# Reading a nanobody interface with a DUF4224 protein

The target is a DUF4224 domain-containing protein from Acidobacteriota, possibly just one domain of it: MPSELTEKKWAVLSERGCEARNLTHEDARYLVHKLGGEGRHGLCIVRNEVAERLTGPVVPADAPSVAAR

The starting binder is a 124-residue nanobody: QVQLVESGGGLVQAGGSLRLSCAASRRTFRLMTVAWFRQAPGKEREFVAKISNDGDTTTYGDSVKGRFTISRDKGKNTVYLQMDSLKPEDTAVYYCAAAFGINGYDDEGSYAYWGQGTQVTVSS

This is the structural model for those sequences.
Amino acid sequence: MPSELTEKKWAVLSERGCEARNLTHEDARYLVHKLGGEGRHGLCIVRNEVAERLTGPVVPADAPSVAAR
Amino acid sequence: QVQLVESGGGLVQAGGSLRLSCAASRRTFRLMTVAWFRQAPGKEREFVAKISNDGDTTTYGDSVKGRFTISRDKGKNTVYLQMDSLKPEDTAVYYCAAAFGINGYDDEGSYAYWGQGTQVTVSS
Repeated sequence: MPSELTEKKWAVLSERGCEARNLTHEDARYLVHKLGGEGRHGLCIVRNEVAERLTGPVVPADAPSVAAR
Repeated sequence: QVQLVESGGGLVQAGGSLRLSCAASRRTFRLMTVAWFRQAPGKEREFVAKISNDGDTTTYGDSVKGRFTISRDKGKNTVYLQMDSLKPEDTAVYYCAAAFGINGYDDEGSYAYWGQGTQVTVSS
């Protein structure tokens, strides 16, 4: 079986909400590294469904609501 | 560094269509939010559309909704802007922009990587 870490089950969160979803764990780690270097805080890698529960539907946390879904 | 190159601009009659392409030099483009902005002479740069890294979430500026479609090719490092029902008011230089992880921003300051732009001219 493929490891769940290589499946696209992961999301990255920051202080501003959900940064991205549907990532492999490797891509999520890379994105955390890039965002951290850009000054983002509160970075963590979680499962997609956890991100949805914590930040609501996968829409930008601080962006206009139109067509975000 | 990610380099972005726009193509597909040109002259078109009002009511016509064009398809812009934004090609990227690096595979890390797949992790980036990509947006199109445009700037008409004497005006501020305007948000046109953006697409999430996985292609599932798109956002459009009010002036282009229903006429423009942003998409991305999962097999290539390329994002497209299909522009239909073009109006003279759509005349501008169109810019491709990208940033890691900014799935929610419409402001140009959120994007770190920019193409040089492609001219779109819509004649009446």

The site spans a target loop, R16 to L23, and a helical face bearing D27, Y30, L31, K34, L35 and E38. In the binder's CDR1, T28 rests on target Y30, R30 forms a salt bridge with target D27, and L31 lies against both. In CDR2, D54 hydrogen-bonds to target N22. In CDR3, F100 covers target Y30, L31 and K34, I102 meets target R16, and Y105 meets target D62.

Structures and outcomes alike are a model's predictions, not laboratory measurements. Numbering runs sequentially along each chain, without an antibody scheme. Substitutions are always in the binder, and each variant is built on and compared with the reference, the best design so far.

## T28K and N103D

In terms of predicted binding, T28K with N103D is neither a gain nor a loss. K28 keeps threonine's contact with target Y30 and adds a salt bridge to target D27, while CDR3 position 103 still only grazes the target loop. The pose shifts, and the extra charge pair brings no net benefit. The starting design remains the reference.

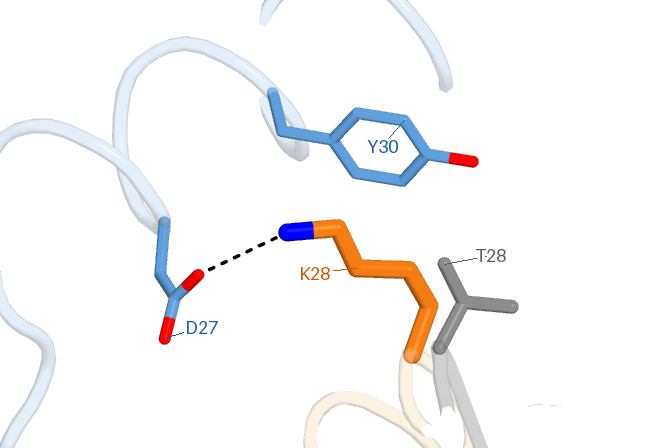
T28K beside target D27 and Y30, with the old side chain gray, the new one orange and target residues blue. These views use one predicted model apiece and draw its polar contacts as dashes; a bond that most other predictions lack is treated as absent in the text.

## F100W and G101L

For F100W with G101L, the computed call is unfavorable. The model no longer places the binder with confidence. F100 lies against the target helix in the reference, and G101 sits close to target E19, L31 and L35. Enlarging both may overfill that space, and the pair is dropped.

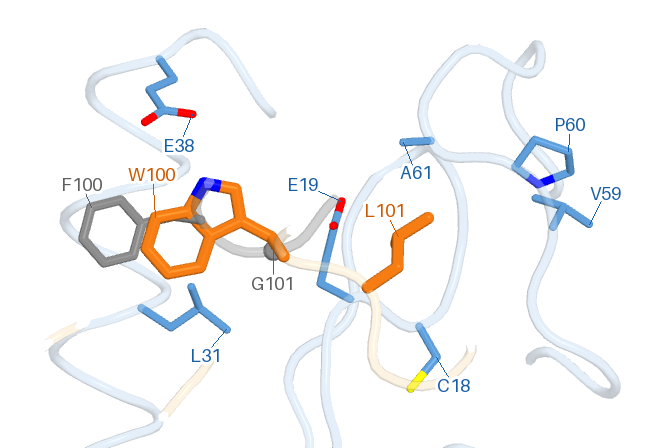
F100W and G101L with target residues including E19, L31 and E38.

## D54V and G101N

For binding to the target, D54V with G101N is predicted to be detrimental. No reliable pose emerges, and neither is kept. Valine cannot make the side-chain hydrogen bond that aspartate offers target N22. This variant also replaces G101, so a need for glycine's small size or flexibility could explain both this result and the previous one.

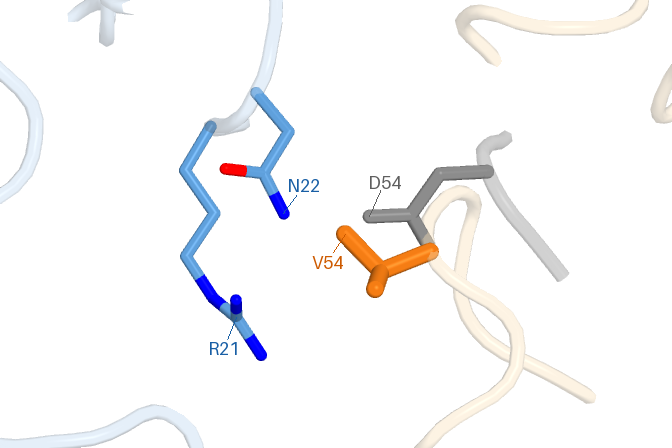
D54V near target R21 and N22.

## D54W and D106M

The change to D54W and D106M is neutral for modelled binding. W54 trades the hydrogen bond to target N22 for packing against target A20 and R21, and in the shifted pose binder N53 also meets target A20. CDR3 position 106 has no lasting contact either way. The reference stands, but aspartate at 54 appears replaceable.

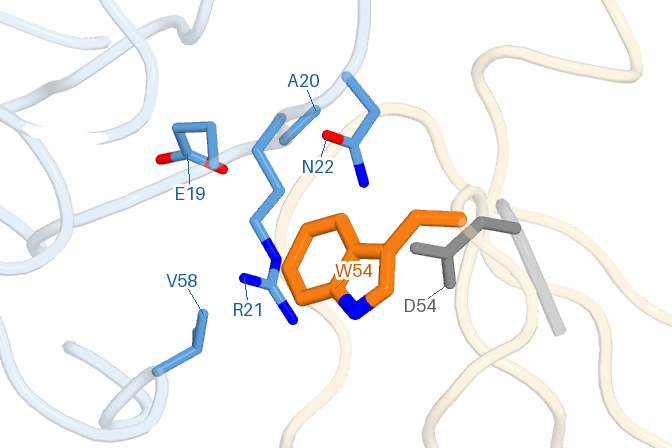
D54W alongside target A20, R21 and N22.

## L31A, N53S, D56S and Y105S

Applied to the reference, L31A, N53S, D56S and Y105S are expected to disfavor binding. The pose becomes uncertain, and the set is discarded. All four shrink a side chain: binder L31 and Y105 give up packing surface, while N53 and D56 withdraw from light contacts with the target loop. Lost surface is a plausible cause, though it cannot be assigned to one position.

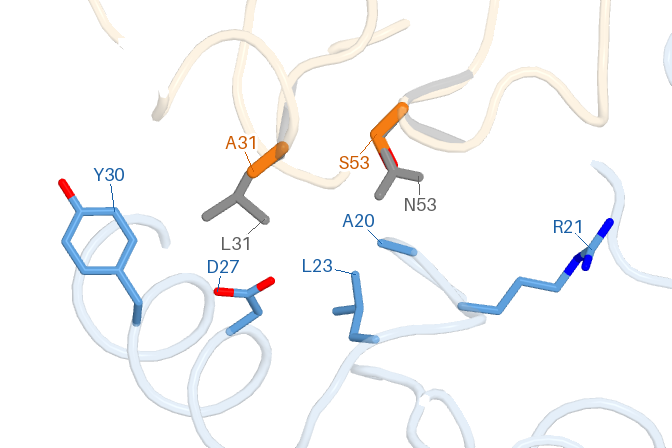
L31A and N53S laid onto the earlier design's pose, near target A20, R21, L23, D27 and Y30.

## T28N and N103Y

The predicted effect of T28N with N103Y is neutral. N28 adds a hydrogen bond to target Y30 while still resting against it. Y103 turns a glancing contact with target E19 into packing and hydrogen-bonds to target R21. The pose also moves, and these additions do not earn the variant a place as the reference.

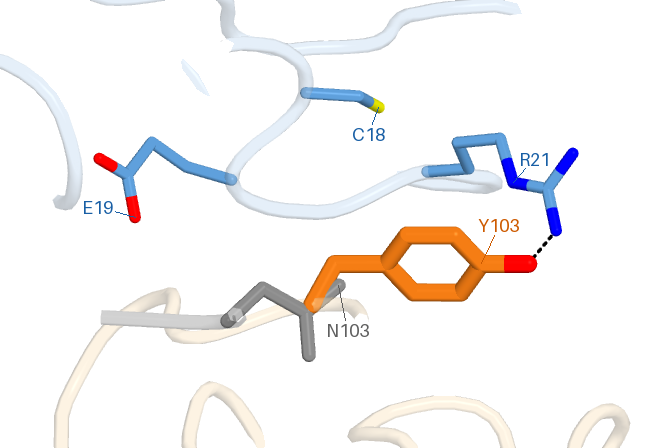
N103Y next to target C18, E19 and R21.

## N53H and I102R

In terms of predicted binding, N53H with I102R is an improvement. Where N53 only brushes the target loop, the H53 ring lies against target A20 and R21 and hydrogen-bonds to the R21 backbone. I102 simply leans on target R16, whereas R102 hydrogen-bonds to that residue's backbone, packs against target E19 and pairs with it backbone to backbone.

An exposed loop offers main-chain groups as partners, which probably suits these polar side chains. Both substitutions enter the reference.

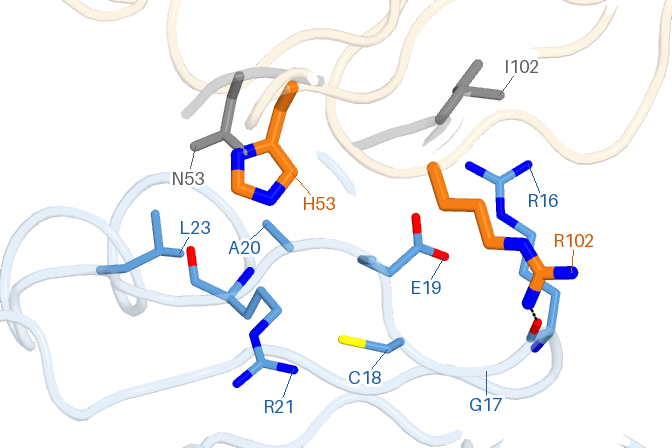
I102R and N53H along the target loop from R16 to L23.

## T28D and L31Y

For T28D with L31Y, the computed call is strongly unfavorable. The binder has no dependable placement, and the pair is rejected. Both positions face target Y30 in the reference. Aspartate may bring a negative charge too near target D27, and tyrosine may be too bulky for the leucine's place on the helix.

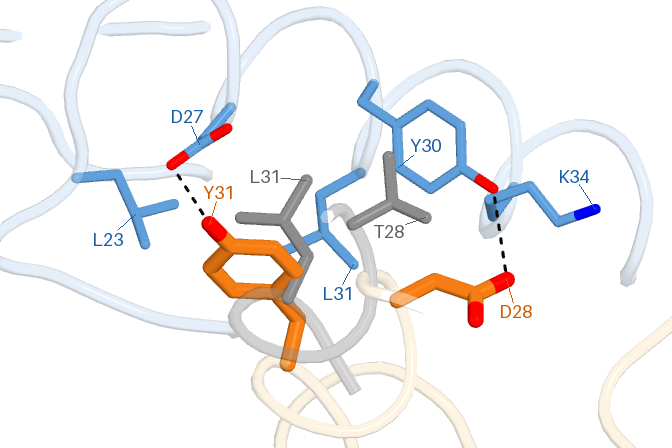
L31Y and T28D by target L23, D27, Y30, L31 and K34.

## L31K and H53W

For binding to the target, L31K with H53W is predicted to be highly detrimental. Again the pose is unresolved, and neither is retained. Lysine puts a charge where leucine provides nonpolar packing, and the nearby target D27 does not rescue the variant. Tryptophan may be too large to reproduce histidine's fit and backbone hydrogen bond at target R21.

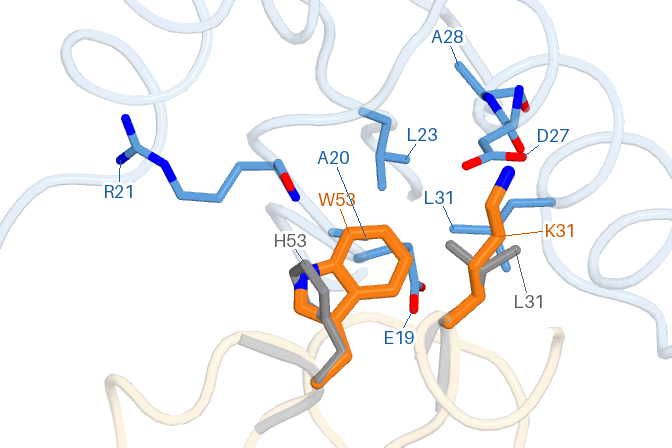
H53W and L31K laid onto the earlier design's pose, near target A20, R21, L23, D27 and L31.

## T57S and A112N

The change to T57S and A112N helps modelled binding. CDR2 position 57 makes no persistent contact before or after, and N112 in CDR3 only skims target E38. Elsewhere, binder Y105 gains packing against target R69. These contacts do little to explain the gain, but both substitutions are carried forward.

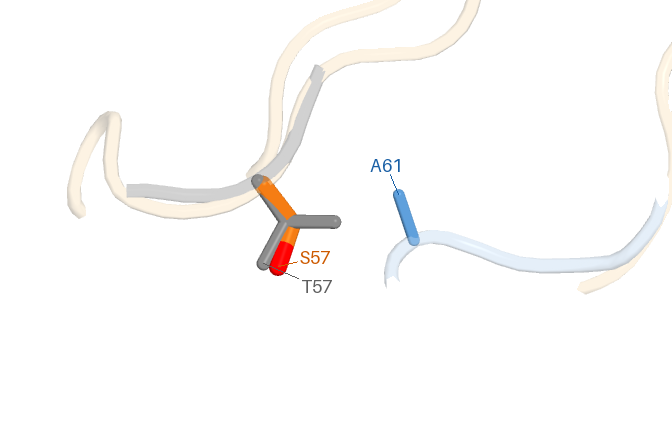
T57S near target A61, with the old binder laid onto the new pose.

## T28R and D56N

Applied to the reference, T28R with D56N is expected to disfavor binding. R28 rests on target Y30 just as threonine does. Binder D56 now forms a salt bridge with target R21, which the uncharged N56 reduces to a faint touch, and binder Y105 loses target R69. Since asparagine is about the size of aspartate, the missing charge is a likely contributor. The reference is unchanged.

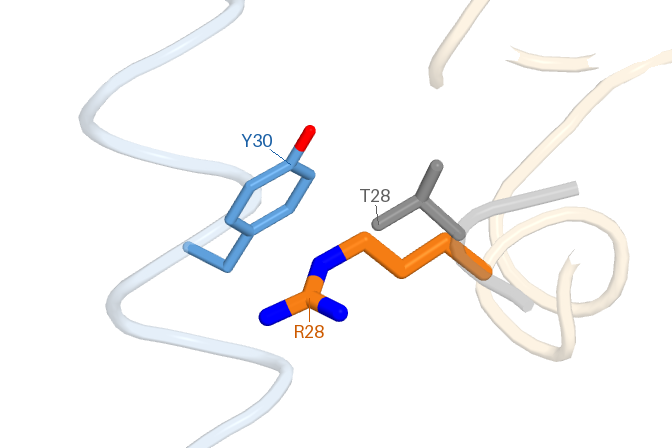
T28R against target Y30.

## R102K and D106N

The predicted effect of R102K with D106N is detrimental. K102 still packs against target E19 and hydrogen-bonds to the target R16 backbone, but the backbone-to-backbone bond with E19 is gone. Position 106 stays out of steady contact, and binder Y105 again loses target R69. Positive charge at 102 seems insufficient on its own, and the pair is set aside.

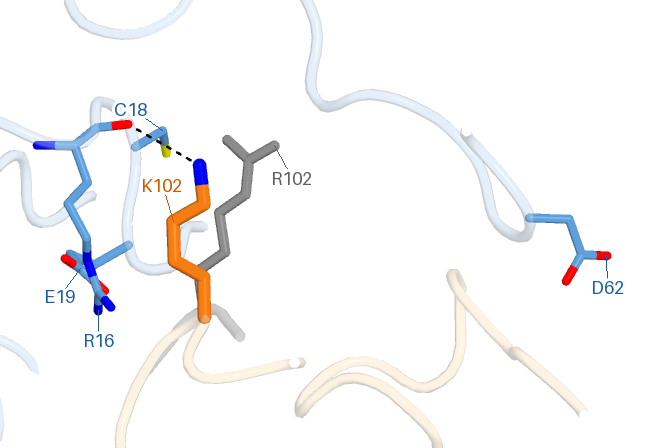
R102K among target R16, C18, E19 and D62.

## L31V, D54L, G104D and G109D

In terms of predicted binding, L31V, D54L, G104D and G109D together improve on the reference. Although smaller than leucine, V31 keeps target D27 and Y30 and adds target L23 and L31, suggesting a closer fit between loop and helix. L54 exchanges a salt bridge with target R21 for packing against R21 and N22; arginine's long stem can accommodate a nonpolar neighbor.

In CDR3, D104 makes no lasting contact and D109 just reaches target R69. All four are adopted, with their individual shares unknown.

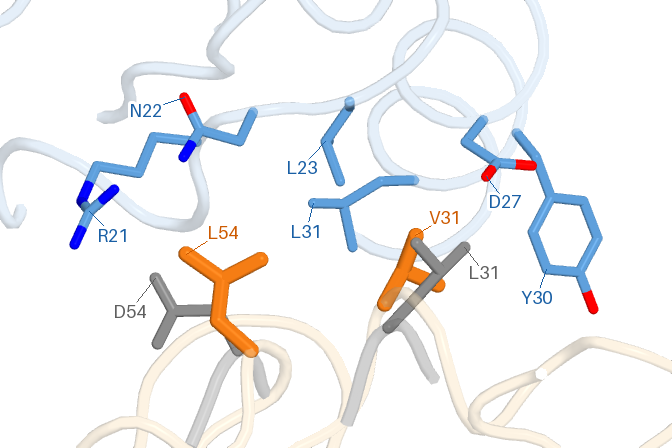
L31V and D54L with target R21, N22, L23, D27, Y30 and L31.

## T28N and Y105G

For T28N with Y105G, the computed call is favorable. N28 again adds a hydrogen bond to its packing on target Y30, while binder F100 loses contact with that ring. Y105 by now only grazes target A67 and A68, so glycine gives up little. T28N appeared earlier in a neutral variant, so its value may depend on the accompanying residues. The pair joins the reference.

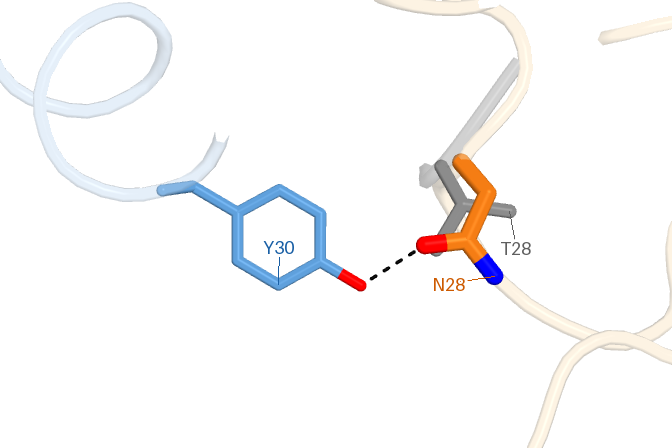
T28N beside target Y30.

## R30H and N103V

For binding to the target, R30H with N103V is predicted to be neutral. The shorter, mostly uncharged histidine replaces the salt bridge to target D27 with a marginal contact, and position 103 has no steady partner in either form. Binder F100 regains target Y30, which may offset the loss. The reference keeps R30 and N103.

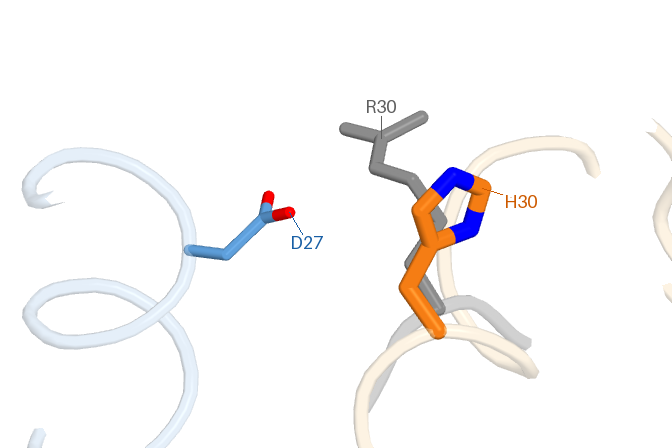
R30H opposite target D27.

## V31L and H53N

The change to V31L and H53N, both starting residues, greatly hurts modelled binding. Leucine touches the same four target residues as valine. N53, however, loses histidine's packing on target A20, R21 and L23, and its hydrogen bond goes to the backbone of target E19 instead of R21. Binder L54 also loses target N22, although F100 regains target Y30.

The contacts point mainly to the missing histidine ring, without excluding a cost from leucine. V31 and H53 stay.

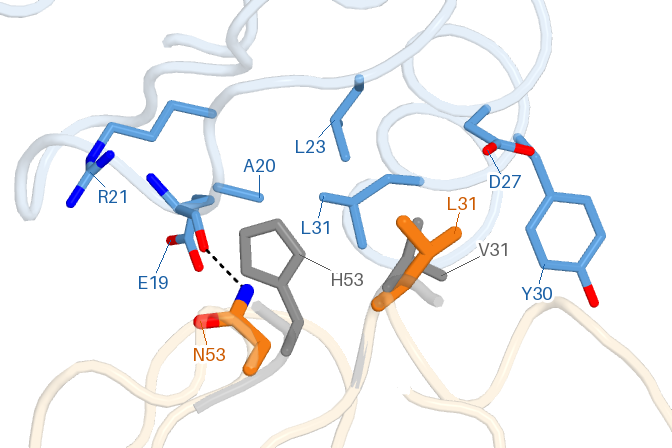
V31L and H53N with target E19, A20, R21, L23, D27, Y30 and L31.

## V31Y, F100Y, G101R and R102W

Applied to the reference, V31Y, F100Y, G101R and R102W are expected to disfavor binding strongly. The model cannot settle on a pose. Three consecutive CDR3 residues grow where the reference meets target R16, E19, L31 and K34, and tyrosine replaces the compact V31. Crowding is a reasonable inference, and none of the four is kept.

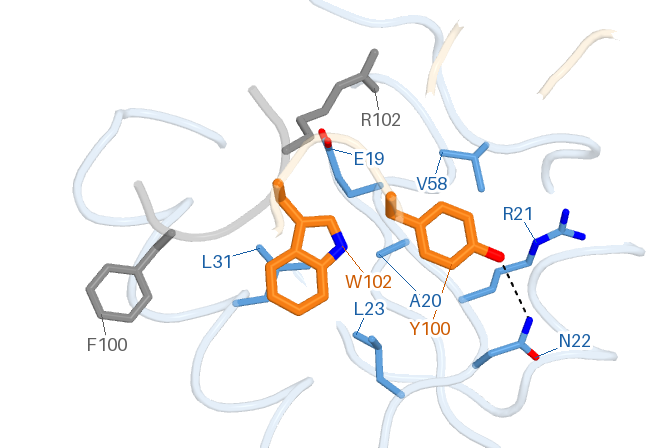
R102W and F100Y with target L31 and the loop from E19 to L23.

## R102I and N112D

The predicted effect of R102I with N112D is detrimental. I102 preserves packing on target R16 and E19 and the backbone pairing with E19, but loses the hydrogen bonds to R16. It also removes a positive charge close to that target arginine, while D112 places a negative charge near target E38. The lost bonds, the new repulsion or both could be responsible, and the reference holds.

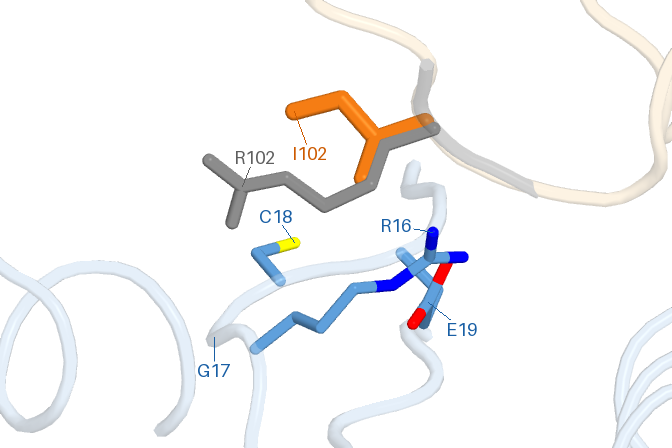
R102I beside target R16, G17, C18 and E19.

## R30S and D56W

In terms of predicted binding, R30S with D56W is a large step backward. Two salt bridges disappear: S30 keeps only a hydrogen bond to target D27, and W56 leaves target R21 to rest on target A63. The pose shifts, and binder H53 loses target L23. The earlier neutral result with R30H makes position 56 the likelier source of trouble, though the losses may compound. Neither is adopted.

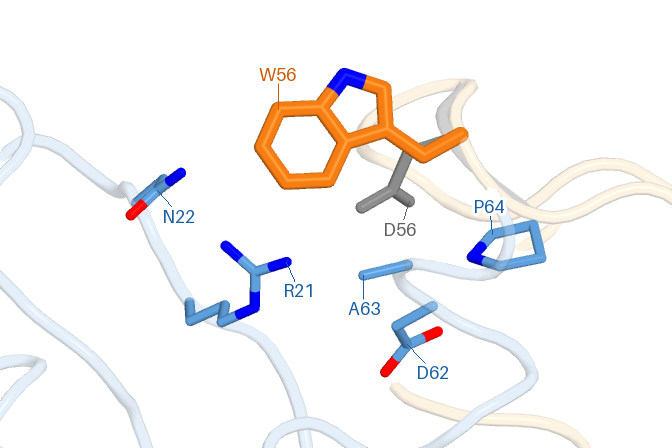
D56W near target R21, N22 and A63, with the old binder laid onto the new pose.

## The resulting design

The best design overall is the reference established by T28N and Y105G: QVQLVESGGGLVQAGGSLRLSCAASRRNFRVMTVAWFRQAPGKEREFVAKISHLGDSTTYGDSVKGRFTISRDKGKNTVYLQMDSLKPEDTAVYYCAAAFGRNDGDDEDSYNYWGQGTQVTVSS

It carries T28N, L31V, N53H, D54L, T57S, I102R, G104D, Y105G, G109D and A112N. Its interface is modelled with confidence, and its predicted binding is far better than that of the starting design.

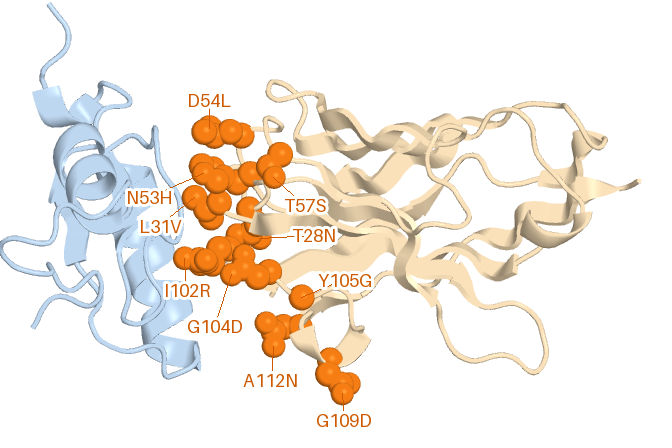
The whole final complex, with the target pale blue, the binder pale orange and side chains that differ from the start as orange spheres.

## What this target wants

Along the target loop, the predictions favor histidine at binder position 53, which combines ring packing with a hydrogen bond to the target R21 backbone. Beside it, L54 packs against target R21 and N22, and an acidic D56 pairs with R21's charge. At binder position 102 they favor arginine, which hydrogen-bonds to target R16 and E19 despite R16's like charge.

On the helix, they favor a compact nonpolar residue at binder position 31, with valine in the best design, and phenylalanine at 100 against target L31 and K34. Binder N28 supplies a hydrogen bond to target Y30. Binder R30 pairs with target D27, although a variant with histidine there is tolerated.

The predictions argue against replacing binder G101, or putting alanine, lysine or tyrosine at binder position 31: every such variant lacks a reliable pose. They also discourage removing the charge at 56, replacing H53 or R102, and placing an acid near target E38. Because the substitutions were all tested in combination, these preferences remain inferences about individual positions.